# Shaping a minibinder against OpcA

How can a small protein cover a surface where greasy side chains lie among charged ones? That was the problem posed by the OpcA C-terminal domain-containing protein from Mycobacteriales, a glucose-6-phosphate dehydrogenase assembly protein. The site combined strand, loop and helix, with leucines and arginines close together. No binding measurements enter this account; every structure and outcome was computed.

Target sequence: MGRLANRRITDATYAPDPRAAITRRLDSYAPGDTDLAWSRITFWRALLASALDVPPYEPIESVTVSGLAEEPALDILAGWLAAKLECPIHRKTGELKVVLHRPSVSVGIERPQTGRTATLTRTSEPDQRFALARRETRDCLAEELRRLDADEVYAEALAGIGKVVYE

Starting binder, 86 residues: MKKKYIILIEEYLKSGSSKSKKRFKSILKVILDFLEEAEKNKKGEISVSKEDLKSNKKALKKAEKEFFKKSDKSLQIFEIEIPINI

Structure prediction before any mutation:
């Protein structure tokens, strides 16, 4: 008997209730599962990880993840942060923005909903602009079709959604 | 050695909109392109026989027909069995 390799690829973005859809993925999770809402935030995760490596190296006190209520990519992004940072993660409705709150500074990444350029903001520093277009469904799906191993970080992010403070 | 490699695509049709139909076709094209590449690349970790490619093309065509027959929200799930070389 060889290794069982099942892949289930969903996209909560277009479900009737996208937040409920991505949140409930944990209930039926099996190794090899993924959701394209998760694939859509790969670059956001990389940028946030980079933002954490910038001085001052104070602990993160909280994170605010803001955007459309019906955008499940932000719910699972918040879940990922909750799993990784061990601090309160607040999910808000508003403009697309993620803010890392440290005791003396805040670092934010924001992008217009339909824009291709994001702005990195930091307390008392000049803003920086960089490319951060929304990933297309076809690119997300093509990436997931080539993945041979279970995405363990996806499972951790799903579990983290339960820790998110919805406002 | 062969393994079951199931790719399940969930897609919701909102009132039969042309946007939903176009997106569903785009998804099917991505899957077909992947299968055709896997059939051509006999030495890759994922390979597909000509028979399996033909079988999966029929499954994709059937899924497309079922999707276009629906005018409301529907969950579309289909399976693709792919031999995986280990």

At the start, the binder's first strand paired with the target's strand at R7 and I9, while its first helix lay against target R138, L141, A142, L145 and R146. Each mutant was built on the incumbent, the best design up to that point, and compared with it.

## 1. I6V

I6V, in the binder's first strand, made no appreciable difference to the score, so the incumbent stayed. Both residues hydrogen-bonded to target R7 backbone to backbone, an interaction that does not require isoleucine's extra carbon.

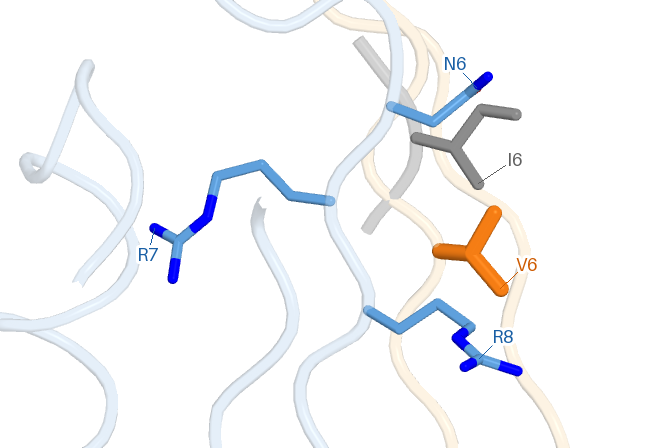
I6V beside target N6, R7 and R8, with the old side chain gray, the new one orange and target residues blue. Here and below, any dashes link polar atoms that lie close in one sampled model; a bond that most other predictions lack is treated as absent in the text.

## 2. I31R

I31R, in the first helix, brought a large predicted loss. The isoleucine had only grazed target L141 and L145, yet the mutant could not be placed reliably on the target. A long, charged side chain may fit poorly beside these leucines, though the contacts cannot establish that.

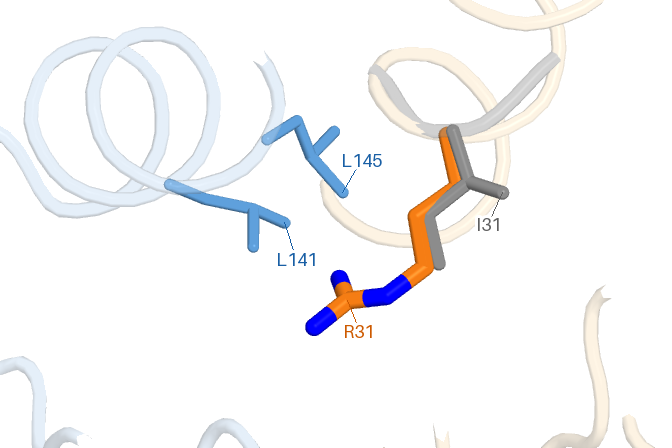
I31R near target L141 and L145, with the mutant laid onto the incumbent's pose.

## 3. S26E

With S26E, the binder was predicted to bind more tightly, and this mutant became the incumbent. The serine, in the first helix, had made no lasting contact with the target. Glutamate rested against target R138 and formed a salt bridge with it, suggesting that both added reach and negative charge were useful.

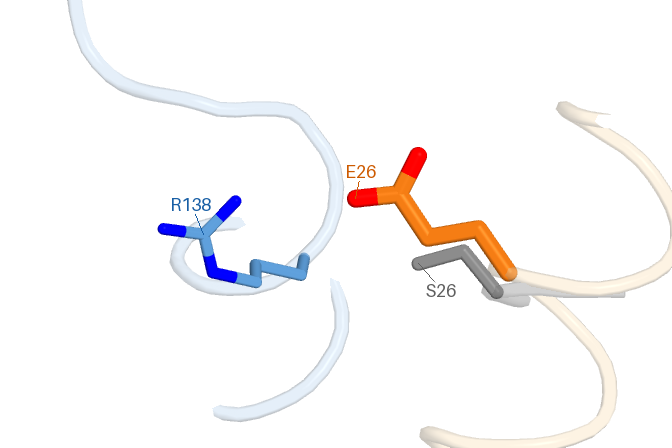
S26E and target R138.

## 4. L8I

L8I scored about level with the incumbent and was not kept. In the incumbent's model, this first-strand leucine only brushed target R8, I9 and T10. Isoleucine lay against target T10 and made a backbone hydrogen bond with target I9, but these contacts yielded no clear advantage.

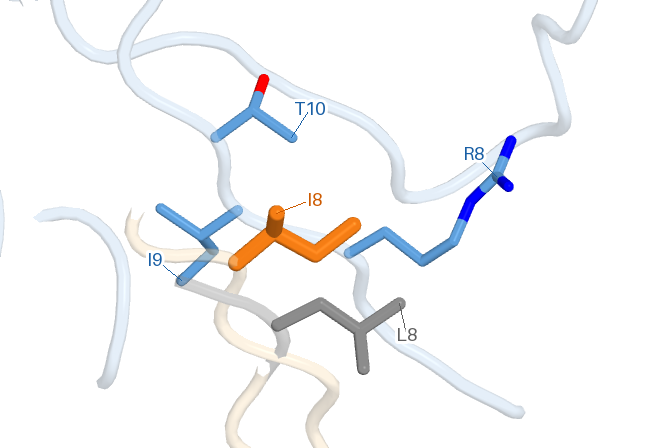
L8I alongside target R8, I9 and T10.

## 5. I46N

The loop mutation I46N was expected to hurt badly. Isoleucine had nestled against target R146 and L148, whereas asparagine hardly reached either. The polar amide was probably a poor substitute for a hydrocarbon that could cover the leucine and the nonpolar stem of the arginine.

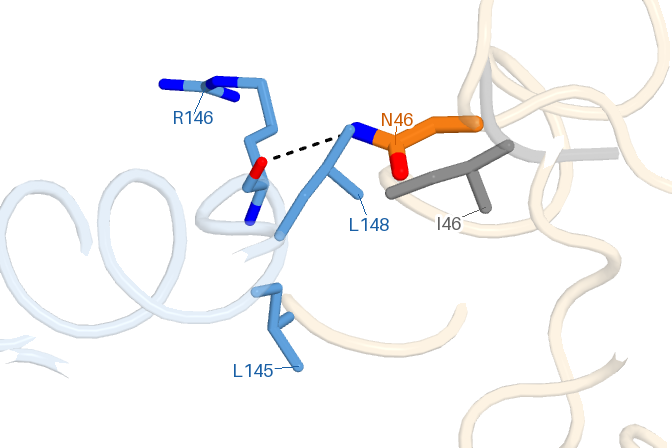
I46N with target L145, R146 and L148.

## 6. I31K

I31K was far inferior by the score. Like arginine, lysine at this helix position left the binder without a dependable pose. The isoleucine's light contact with target L141 and L145 hardly explains so large an effect; it may also have supported the binder's own fold.

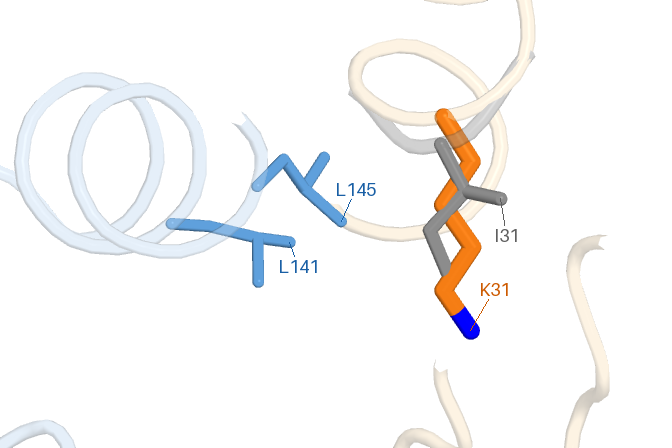
I31K near target L141 and L145.

## 7. E26R

Reversing the charge with E26R gave a predicted loss, and glutamate was retained. The packing and salt bridge with target R138 both vanished, and the new arginine found no stable partner on the target. Length alone was evidently insufficient; facing R138, the sign of the charge seemed to matter.

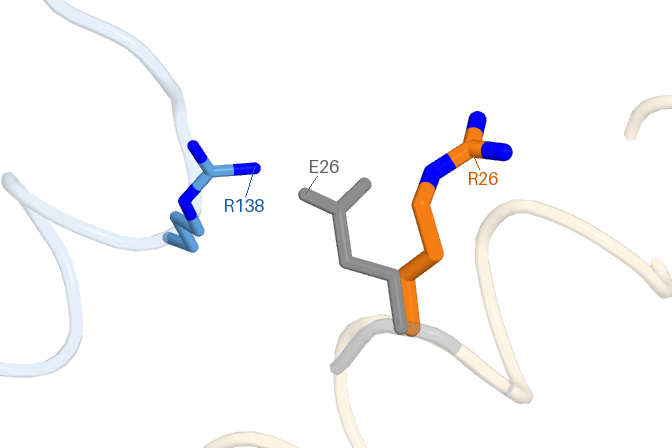
E26R and target R138.

## 8. F34K

The F34K mutant was predicted to bind much more weakly. Phenylalanine, in the first helix, had covered target L145 and R146, but lysine kept only L145. The binder also shifted, and its E26 lost the salt bridge to target R138. A flexible cation probably could not replace the broad ring, especially beside an arginine.

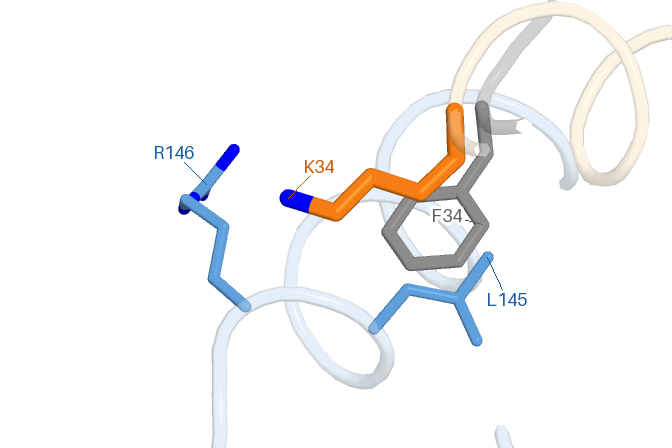
F34K with target L145 and R146.

## 9. F34D

F34D also produced a large predicted loss. Aspartate touched target L145 but not R146, despite their opposite charges. Binder R23 gained a hydrogen bond to target T137, while binder E26 lost its bridge to target R138 and binder I27 left target L141. Since both charges fared poorly, the missing nonpolar ring was the likelier cause.

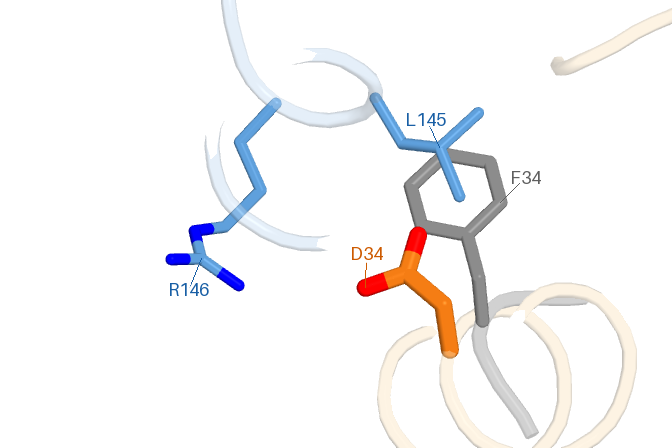
F34D with target L145 and R146.

## 10. E11T

E11T, in the first strand, was superior by the score and was carried forward with S26E. Glutamate had barely met target Y14; threonine instead sat against target D11 and hydrogen-bonded to it. Neighboring binder E10 gained a salt bridge with target R8 and a backbone hydrogen bond with target D11. Replacing an acid near D11 with a neutral, strand-friendly residue plausibly let the two strands pair more closely.

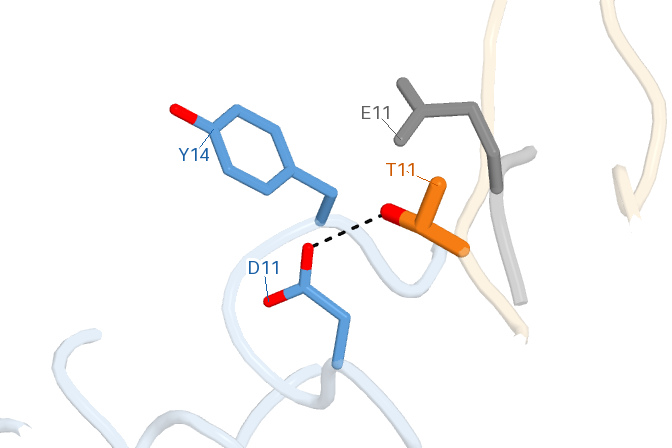
E11T with target D11 and Y14.

## 11. F34P

F34P was expected to hurt severely. In this incumbent, the phenylalanine lay on target L145; proline contacted target A142 instead. Like lysine and aspartate, proline lacked the broad aromatic face, and with no backbone amide hydrogen it may also have disturbed the helix.

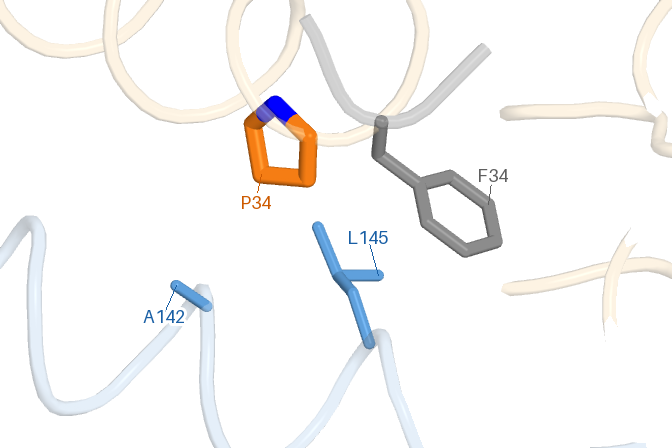
F34P with target A142 and L145.

## 12. S15F/E81W

Together, S15F and E81W gave a predicted gain, and both joined the incumbent. Position 15, in the first strand, had no persistent target contact before or after. In the second strand, position 81 traded a salt bridge with target R3 for tryptophan packing against target L4 and A5. Binder L75 gained contact with target P16, while binder I7 and L8 lost packing on target R7 and A5, respectively.

The large indole offered a plausible explanation for the gain, but neither mutation was tested alone, so the credit belonged to the pair.

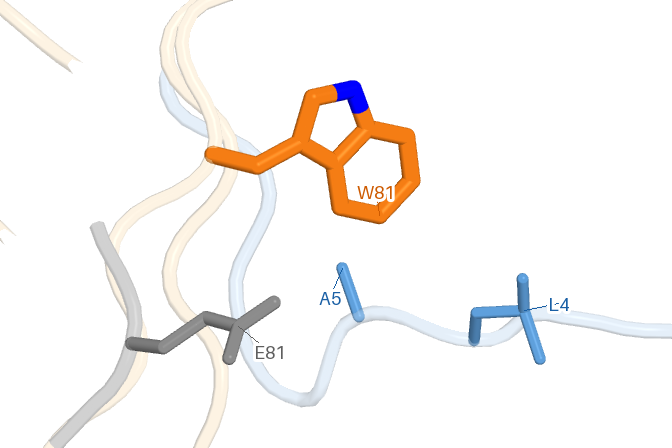
E81W with target L4 and A5, with the old binder laid onto the new pose.

## 13. L75Y/I86V

The second-strand pair L75Y/I86V left the score essentially unchanged and was set aside. Tyrosine lay on target P16 as leucine had, and valine preserved isoleucine's contact with target L148. Binder Y5 also reached target L148. Both replacements apparently supplied enough nonpolar surface to maintain the existing contacts.

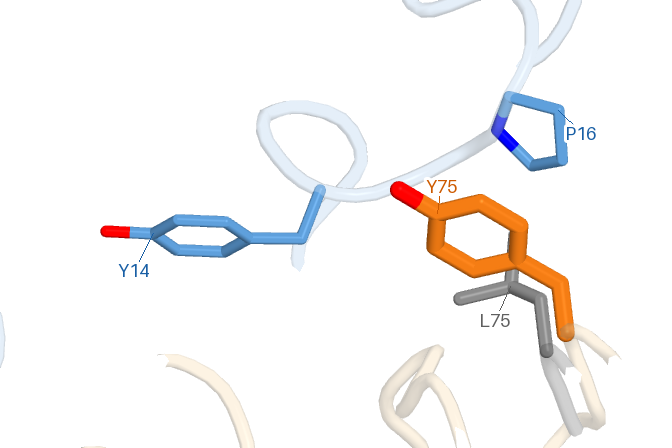
L75Y near target Y14 and P16.

## 14. V30D/L75R

V30D/L75R was predicted to bind far more weakly. Valine, in the first helix, had spanned target R138, L141 and A142; aspartate kept only R138, now with a salt bridge. Arginine at position 75 lost hold of target P16. Binder D33 also bridged to target R138, but binder I9 and I27 both came away from target L141.

The new ion pairs seemingly could not repay the lost nonpolar packing, although the damage could not be assigned to either mutation alone.

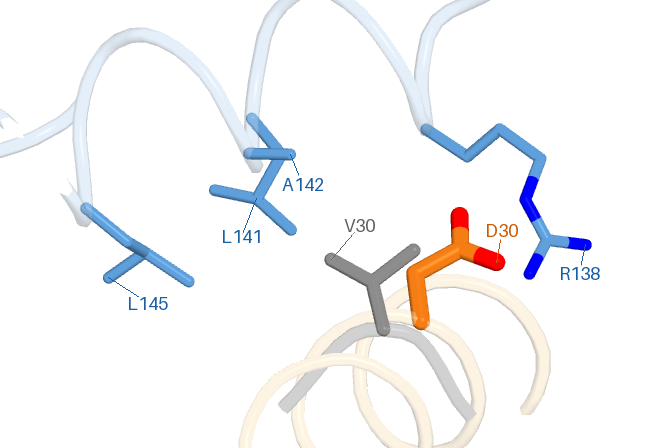
V30D with target R138, L141, A142 and L145.

## 15. L75Y

On its own, L75Y was expected neither to help nor to hurt, and the incumbent stood. Tyrosine again took over leucine's contact with target P16, suggesting that this proline could accommodate either an aliphatic or an aromatic partner.

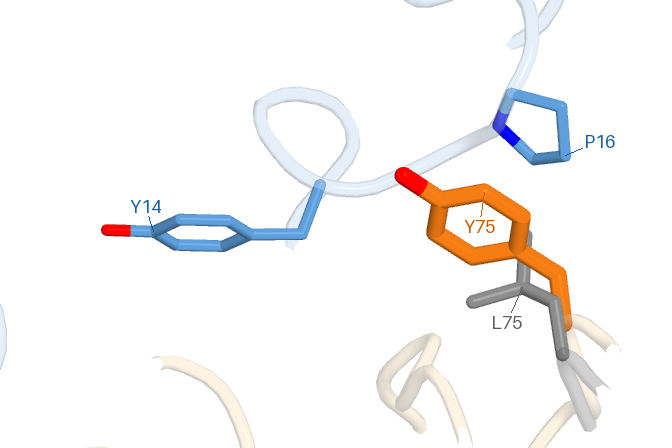
L75Y near target Y14 and P16.

## The resulting binder

The best design was mutant 12, carrying E11T/S15F/S26E/E81W. It was far superior to the starting binder by the score, and its interface was predicted with confidence.

Final sequence: MKKKYIILIETYLKFGSSKSKKRFKEILKVILDFLEEAEKNKKGEISVSKEDLKSNKKALKKAEKEFFKKSDKSLQIFEIWIPINI

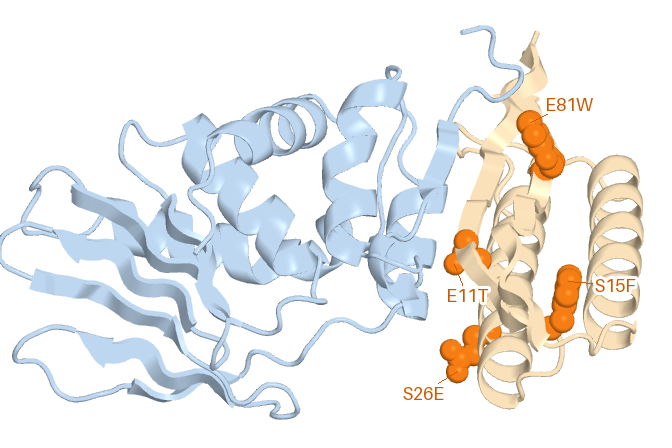
The final complex, with the target pale blue, the binder pale orange and side chains that differ from the start as orange spheres.

## What this target wants

The predictions favored a paired strand flanked by nonpolar packing. Binder I6, L8 and E10 supplied backbone hydrogen bonds along target N6, R7 and I9, with E10 also bridging to target R8. Conservative swaps at binder positions 6 and 8 were tolerated.

Binder I7, I9, I27, V30 and F34 covered the target's helical patch around L141, A142 and L145. Here the models favored nonpolar side chains, particularly the aromatic ring at 34 and isoleucine at neighboring 31. Binder I46 and I86 covered target L148, Y12 and L75 met target P16, and W81, gained together with F15, lay on target L4 and A5.

Among polar choices, the predictions preferred glutamate at binder position 26 and threonine over glutamate at 11, although neither residue's contacts stood out in the final model. They disfavored positive charge at 26 or 31, charge or proline at 34, asparagine at 46, and charges introduced together at 30 and 75. Overall, they favored adding a salt bridge where it sacrificed none of the packing on the target's helix.